Scientist: The target is nucleoside 2-deoxyribosyltransferase from Planctomycetota: MLHVYLAGAVRGTHGGWRDRIPRIDNVCFLHPGAAIPGPDPERRTELYGPADRLAVKRCDVLLAYCDRIEAGHGTAVEIGMAVALGKEVMIVCPSEETRYVWRFAVGCTPTVYSRLEDAIDVIRYAAGQVSGTARCAAT

The starting nanobody, numbered sequentially along its chain, is: QVQLVESGGGLVQAGDSLRLSCAASGRTLLLTAEGWFRQAPGKERERVASISLLRGTTDYADSVKGRFTISRDNAKRTLYLQMNTLKPEDTAVYYCAARSGETRTYWGQGTQVTVSS

Here is the predicted structure of the unmutated complex.
Amino acid sequence: MLHVYLAGAVRGTHGGWRDRIPRIDNVCFLHPGAAIPGPDPERRTELYGPADRLAVKRCDVLLAYCDRIEAGHGTAVEIGMAVALGKEVMIVCPSEETRYVWRFAVGCTPTVYSRLEDAIDVIRYAAGQVSGTARCAAT
Amino acid sequence: QVQLVESGGGLVQAGDSLRLSCAASGRTLLLTAEGWFRQAPGKERERVASISLLRGTTDYADSVKGRFTISRDNAKRTLYLQMNTLKPEDTAVYYCAARSGETRTYWGQGTQVTVSS
Repeated sequence: MLHVYLAGAVRGTHGGWRDRIPRIDNVCFLHPGAAIPGPDPERRTELYGPADRLAVKRCDVLLAYCDRIEAGHGTAVEIGMAVALGKEVMIVCPSEETRYVWRFAVGCTPTVYSRLEDAIDVIRYAAGQVSGTARCAAT
Repeated sequence: QVQLVESGGGLVQAGDSLRLSCAASGRTLLLTAEGWFRQAPGKERERVASISLLRGTTDYADSVKGRFTISRDNAKRTLYLQMNTLKPEDTAVYYCAARSGETRTYWGQGTQVTVSS
């Protein structure tokens, strides 16, 4: 089972990107704050920070959707953690402007895309290379 | 990140065959394409053959079509180039390459192939 942590906007105008993530056989998607009960996990910084760090530690791949030009500090921290932990990191910058804004993160990781769909195709291929019957631990 | 190691180069006579190998190691999970390039003295590096890992499609330079075959053993993470009917103009340093994402290319150190007449 390939574990993929989804880093990026959760709410608001930019949060809709997560609806474009399909179900993929042999892939378990991990989400920010998924293990924290109750509404609005992001507002409960003392809880969501530790939970998100654990999810990054557990992932095989971190997929970051970097579509914001004026926010995304949590995503940047998660990218930095994943890079330091030696995780496979994928960054999607959907425009030239986002590519520039996120240029430090882009410089720290080898795997950059302009389209989310292309990153998803790579994840689907990579999941076919990983054998096993382990179940998704995402809840 | 990714290390690529070529082997199988050497000195052969025109008409002979050689098989090059490229072993990939490190963080190879997100590689999407692999290929062979060559560079003769005083010339620019040119693509010889490539394979898309996602689609399984292959592409060849016109100068090697019908003589060279690219293949991959996915379990061993090893790329091959079967070179048949070698000619003196195939003399070059052959490089293995791999791609991740839209911009990252990893290169091997190269292996010398010399074809004498």

Colleague: Structures and binding effects here are all model predictions, so experiments could show something different.

Scientist: What does E102N do? The binder's Glu102, in CDR3, hydrogen-bonds with target Val112 and Ser114 and rests against Tyr113, near the similarly charged Asp118.

Colleague: It is predicted to impair binding severely, and the model cannot place the binder reliably. Glutamate's reach and hydrogen bonding may outweigh any repulsion from Asp118.

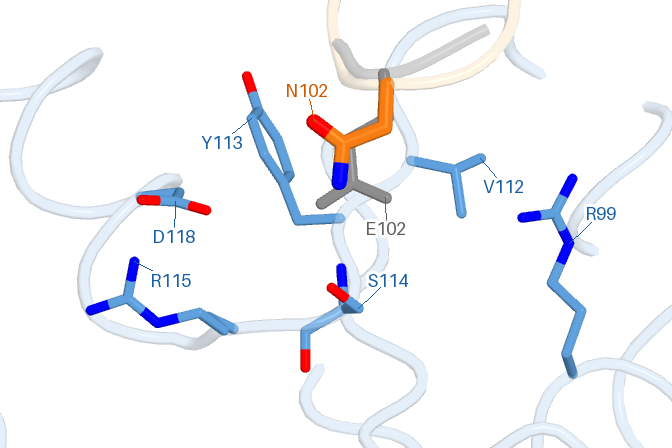
E102N near target Val112, Ser114 and Asp118, with the old side chain gray, the new one orange and target residues blue. Dashes in these pictures mark polar contacts in a single prediction; the description keeps to bonds found in a majority of the models.

Scientist: And L29F? Our Leu29, in CDR1, lies against target Glu88 and Ala126.

Colleague: That mutant is far less likely to bind, by the model. No dependable pose emerges; perhaps the rigid ring cannot fit leucine's space.

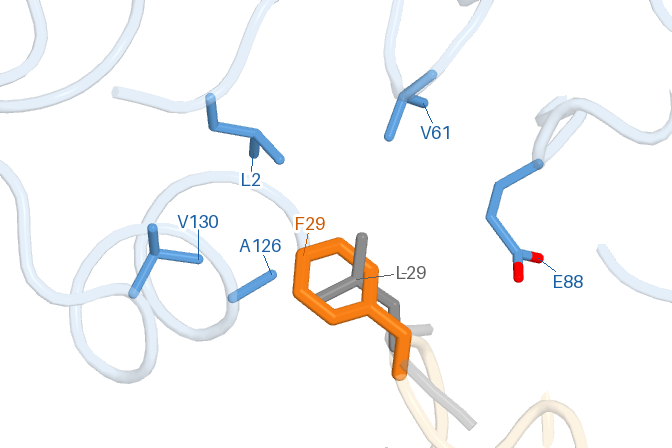
L29F with target Glu88 and Ala126.

Scientist: What about L30V/L54N? Our Leu30 nestles among target Glu88, Met90, Thr111 and Val122, while Leu54, in CDR2, meets Asp121 and Tyr125.

Colleague: It comes out behind in the prediction. Val30 keeps those neighbours, but Asn54 only grazes its own, and our Arg27 loses a hydrogen bond to target Gly86. Either replacement could be responsible, since both reduce nonpolar surface.

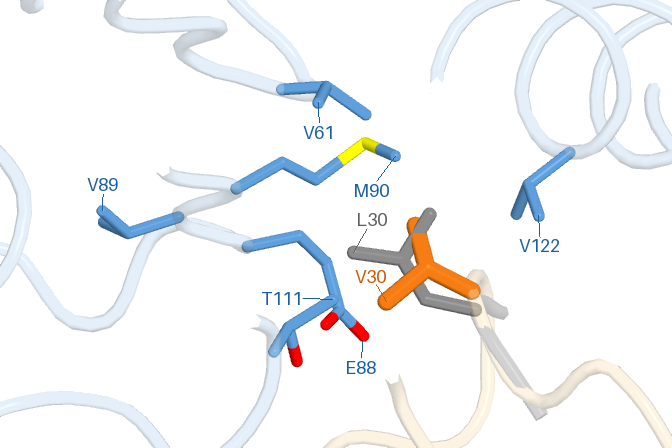
L30V with target Glu88, Met90, Thr111 and Val122.

Scientist: Our Thr103, in CDR3, just brushes target Arg99. How does T103I fare?

Colleague: Predicted binding is about unchanged, so the template stays. Isoleucine reaches target Val112, but that nonpolar contact apparently adds little by itself.

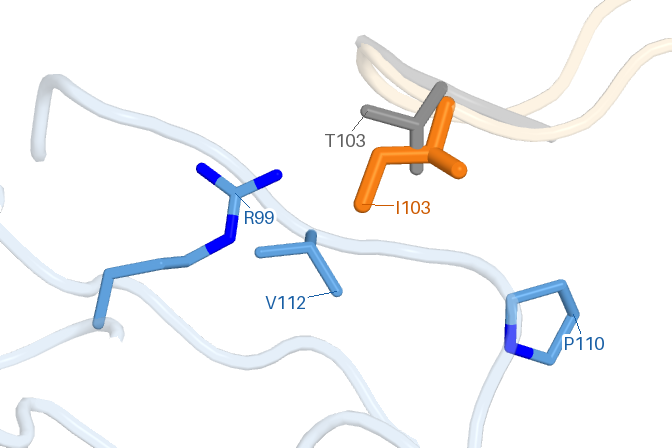
T103I with target Arg99 and Val112.

Scientist: And T103Y, replacing that same lightly engaged threonine?

Colleague: This is predicted to improve binding and becomes the template. Tyrosine lies against both Arg99 and Val112 of the target, though our Arg27 slips off Glu88. An aromatic ring suits arginine's flat, charged end, which may explain its advantage over isoleucine.

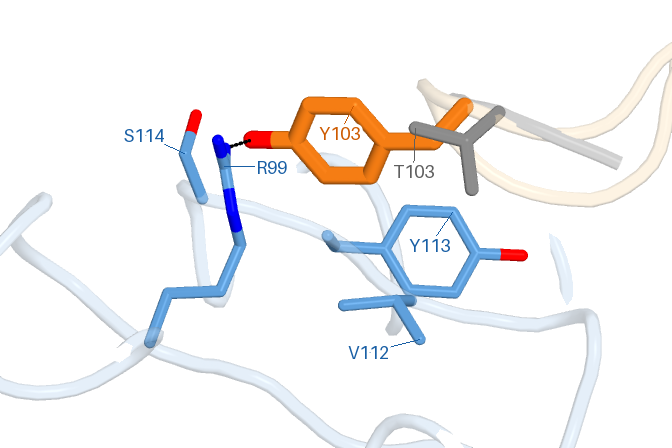
T103Y with target Arg99 and Val112.

Scientist: Next is Y103W/Y106R. Our Tyr103 covers target Arg99 and Val112, and Tyr106, also in CDR3, touches Pro110.

Colleague: The pair falls far behind in the prediction. Tryptophan keeps tyrosine's partners, while Arg106 finds no lasting contact. The bulkier ring or the lost Pro110 contact could be the cause.

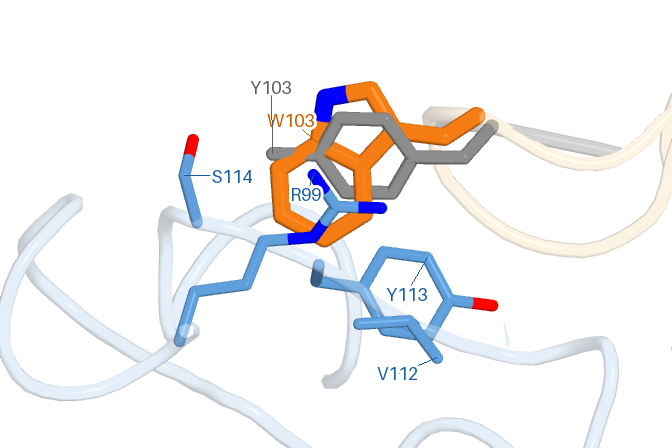
Y103W with target Arg99 and Val112.

Scientist: What of L54P/S100A? Our Leu54 sits against target Asp121, Val122 and Tyr125, and Ser100, in CDR3, hydrogen-bonds to Thr111.

Colleague: Together they are predicted to improve binding, and both enter the template. Pro54 retains Asp121 and Val122, and Ala100 settles against target Pro110. Our Arg27 gains a salt bridge to Glu88 and our Asn74 a hydrogen bond to Tyr125, while Arg27's packing against Gly86 and Tyr106's against Pro110 fade. The binder may seat itself differently, but neither replacement can be credited alone.

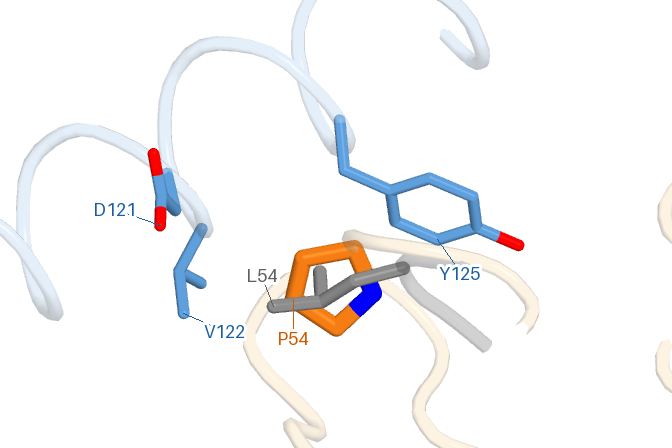
L54P with target Asp121, Val122 and Tyr125.

Scientist: How about R27P/L53I? Our Arg27, in CDR1, has that salt bridge and hydrogen-bonds to the backbone of target Gly86 and Lys87. Leu53, in CDR2, leans on target Tyr125.

Colleague: By the model, this mutant is less likely to bind. Ile53 still meets Tyr125, and our Asn74 gains a hydrogen bond to target Gln129, but Pro27 scarcely reaches Glu88. Losing arginine's polar bonds is a plausible cause, though it isn't isolated here.

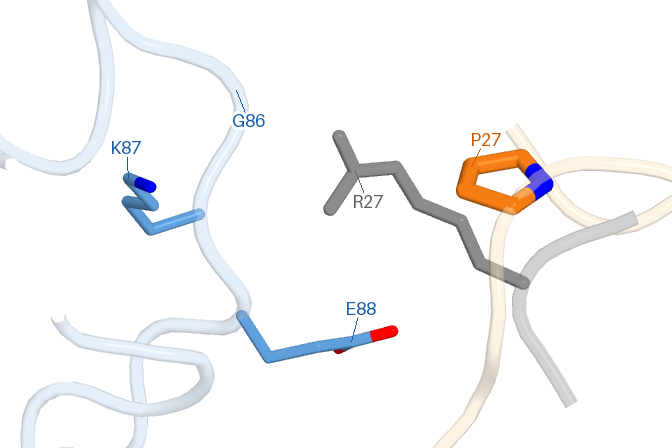
R27P with target Gly86, Lys87 and Glu88.

Scientist: Consider L29I/Y103W. Our Leu29 contacts target Glu88 and Ala126; Tyr103 contacts Val112 and Arg99, now with a hydrogen bond to the latter.

Colleague: A large loss of binding is predicted. Ile29 keeps its neighbours. Trp103 adds target Tyr113 but lacks the hydrogen bond, and our Arg27 lets go of Lys87. Both tryptophan mutants fare badly, which casts suspicion on it, but each carries another replacement.

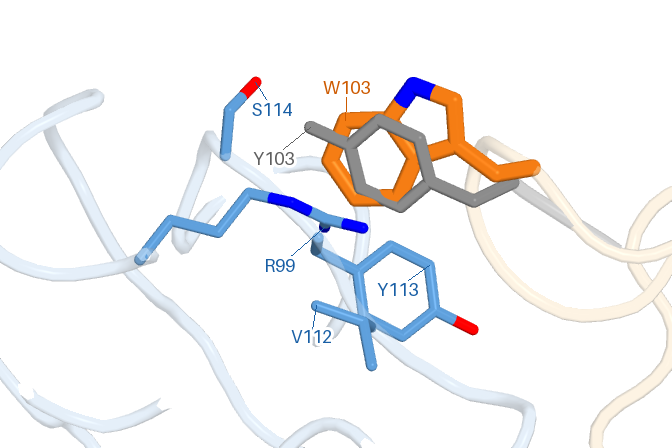
Y103W with target Arg99, Val112 and Tyr113.

Scientist: What happens with L30H, where our leucine sits among target Glu88, Met90, Thr111 and Val122?

Colleague: It comes out far behind in the prediction, with no trustworthy placement. A polar ring probably suits this largely nonpolar patch poorly.

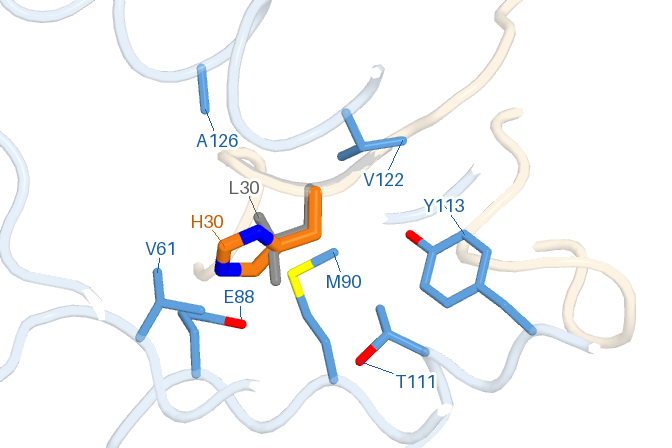
L30H with target Glu88, Met90, Thr111 and Val122.

Scientist: And L30I, among those same target residues?

Colleague: That is also predicted to impair binding sharply. Isoleucine loses Thr111, our Arg27 loses its salt bridge, and our Leu29 leaves Ala126. New hydrogen bonds from our Leu29 backbone to Glu88 and from Asn74 to Gln129 evidently don't compensate. Isoleucine branches closer to the backbone than leucine, so shape seems to matter as well as greasiness.

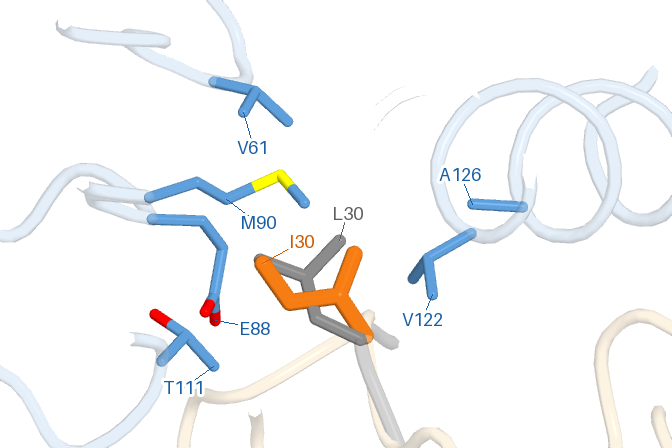
L30I with target Met90, Thr111 and Val122.

Scientist: Then R27K/Y106V? Our Arg27 bonds with target Gly86, Lys87 and Glu88, while Tyr106 now only skims Pro110.

Colleague: The prediction puts it behind the template. Lysine keeps the Lys87 hydrogen bond but merely touches Gly86 and Glu88. Val106 makes no stable contact, and our Glu102 loses packing against target Tyr113 and Ser114. Positive charge may not replace arginine's forked, hydrogen-bonding tip, though the valine could also contribute.

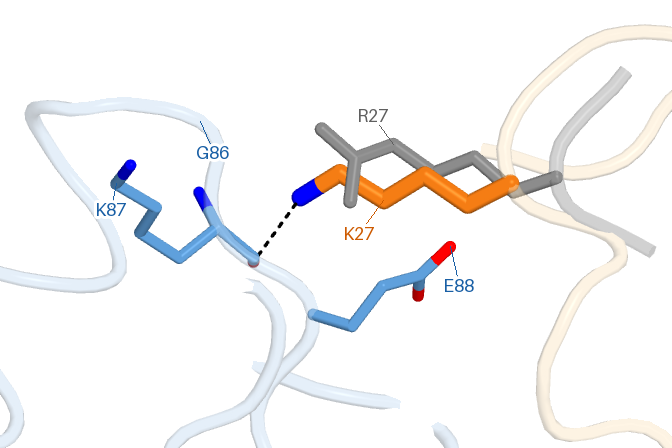
R27K with target Gly86, Lys87 and Glu88.

Scientist: What about R27Q alone, at that same site?

Colleague: It is predicted to impair binding. Glutamine touches target Glu88 without the salt bridge or backbone hydrogen bonds, and our Pro54 loses Asp121. With no second replacement, this points more directly to arginine's charge and reach.

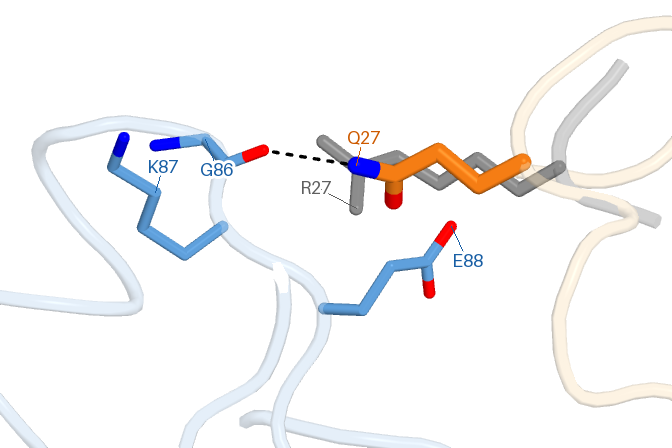
R27Q with target Gly86, Lys87 and Glu88.

Scientist: Our Arg104, in CDR3, rests on target Pro110. What does R104T do?

Colleague: It comes out level in the prediction, so the template keeps arginine. Threonine holds the contact and adds a hydrogen bond to Pro110's backbone, suggesting that this position needs neither length nor charge.

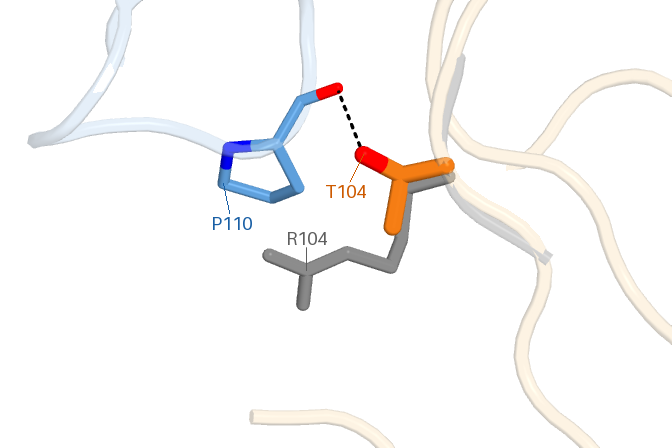
R104T with target Pro110.

Scientist: And T32N? Our Thr32, in CDR1, contacts target Tyr113 and Val122.

Colleague: This mutant is more likely to bind, by the model, and becomes the template. Asparagine hardly meets either residue, so its own contacts don't explain the gain. Our Leu30 now reaches target Val61 and Pro54 reaches Tyr125, so perhaps the neighbouring loops settle better.

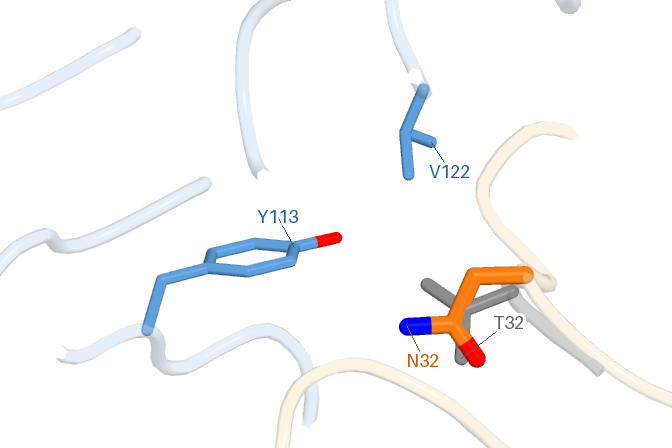
T32N with target Tyr113 and Val122.

Scientist: What about L29V, where our leucine still lies against target Glu88 and Ala126?

Colleague: It is predicted to impair binding, so leucine stays. Valine contacts target Pro110 instead, and our Leu30 loses Thr111. The shorter side chain may let the binder shift; as with phenylalanine, a different shape seems poorly tolerated.

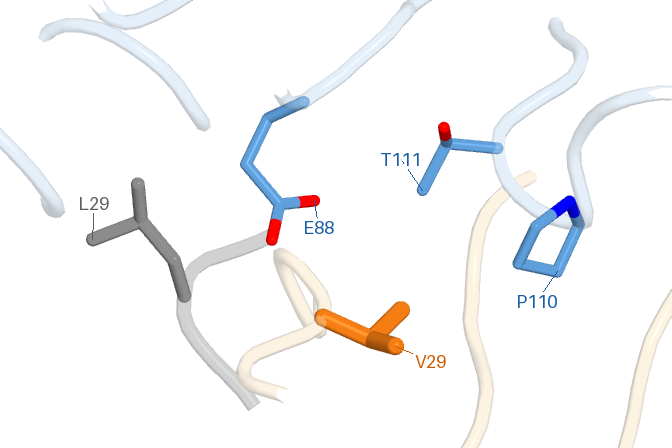
L29V with target Glu88, Pro110 and Thr111, the old binder laid onto the new pose.

Scientist: Which design is best overall?

Colleague: The template carrying T32N/L54P/S100A/T103Y. It comes out far ahead of the start in the prediction, with a confidently modelled interface: QVQLVESGGGLVQAGDSLRLSCAASGRTLLLNAEGWFRQAPGKERERVASISLPRGTTDYADSVKGRFTISRDNAKRTLYLQMNTLKPEDTAVYYCAARAGEYRTYWGQGTQVTVSS

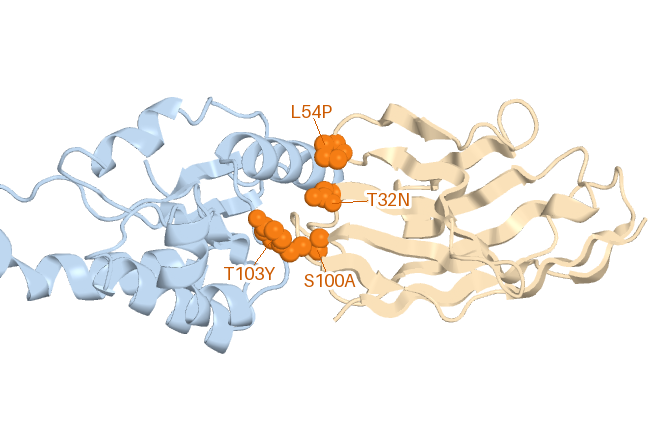
The whole final complex, with the target pale blue, the binder pale orange and side chains that differ from the start as orange spheres.

Scientist: So what does this target want from a binder?

Colleague: In CDR1, the predictions favor Arg27 for the target's Glu88 and the backbone of Gly86 and Lys87. They favor leucine at both 29 and 30, the former against target Glu88 and Ala126, the latter on the patch around Val61, Met90, Thr111 and Val122. Asparagine is preferred to threonine at 32, possibly indirectly.

In CDR3, they favor Glu102 bonding to target Val112 and Ser114, and Tyr103 against Arg99 and Val112. Position 104 accepts arginine or threonine. The compact, nonpolar Ala100 and Pro54 are favored as a pair, meeting target Pro110 and the Asp121 to Tyr125 helix respectively. That helix also receives our Leu53, a salt bridge from Arg55, and hydrogen bonds from framework Arg72 and Asn74, though none of these is tested alone.

The predictions argue against giving up arginine at 27, reshaping the leucines at 29 and 30, or putting asparagine at 102. Less certainly, they also disfavor tryptophan at 103.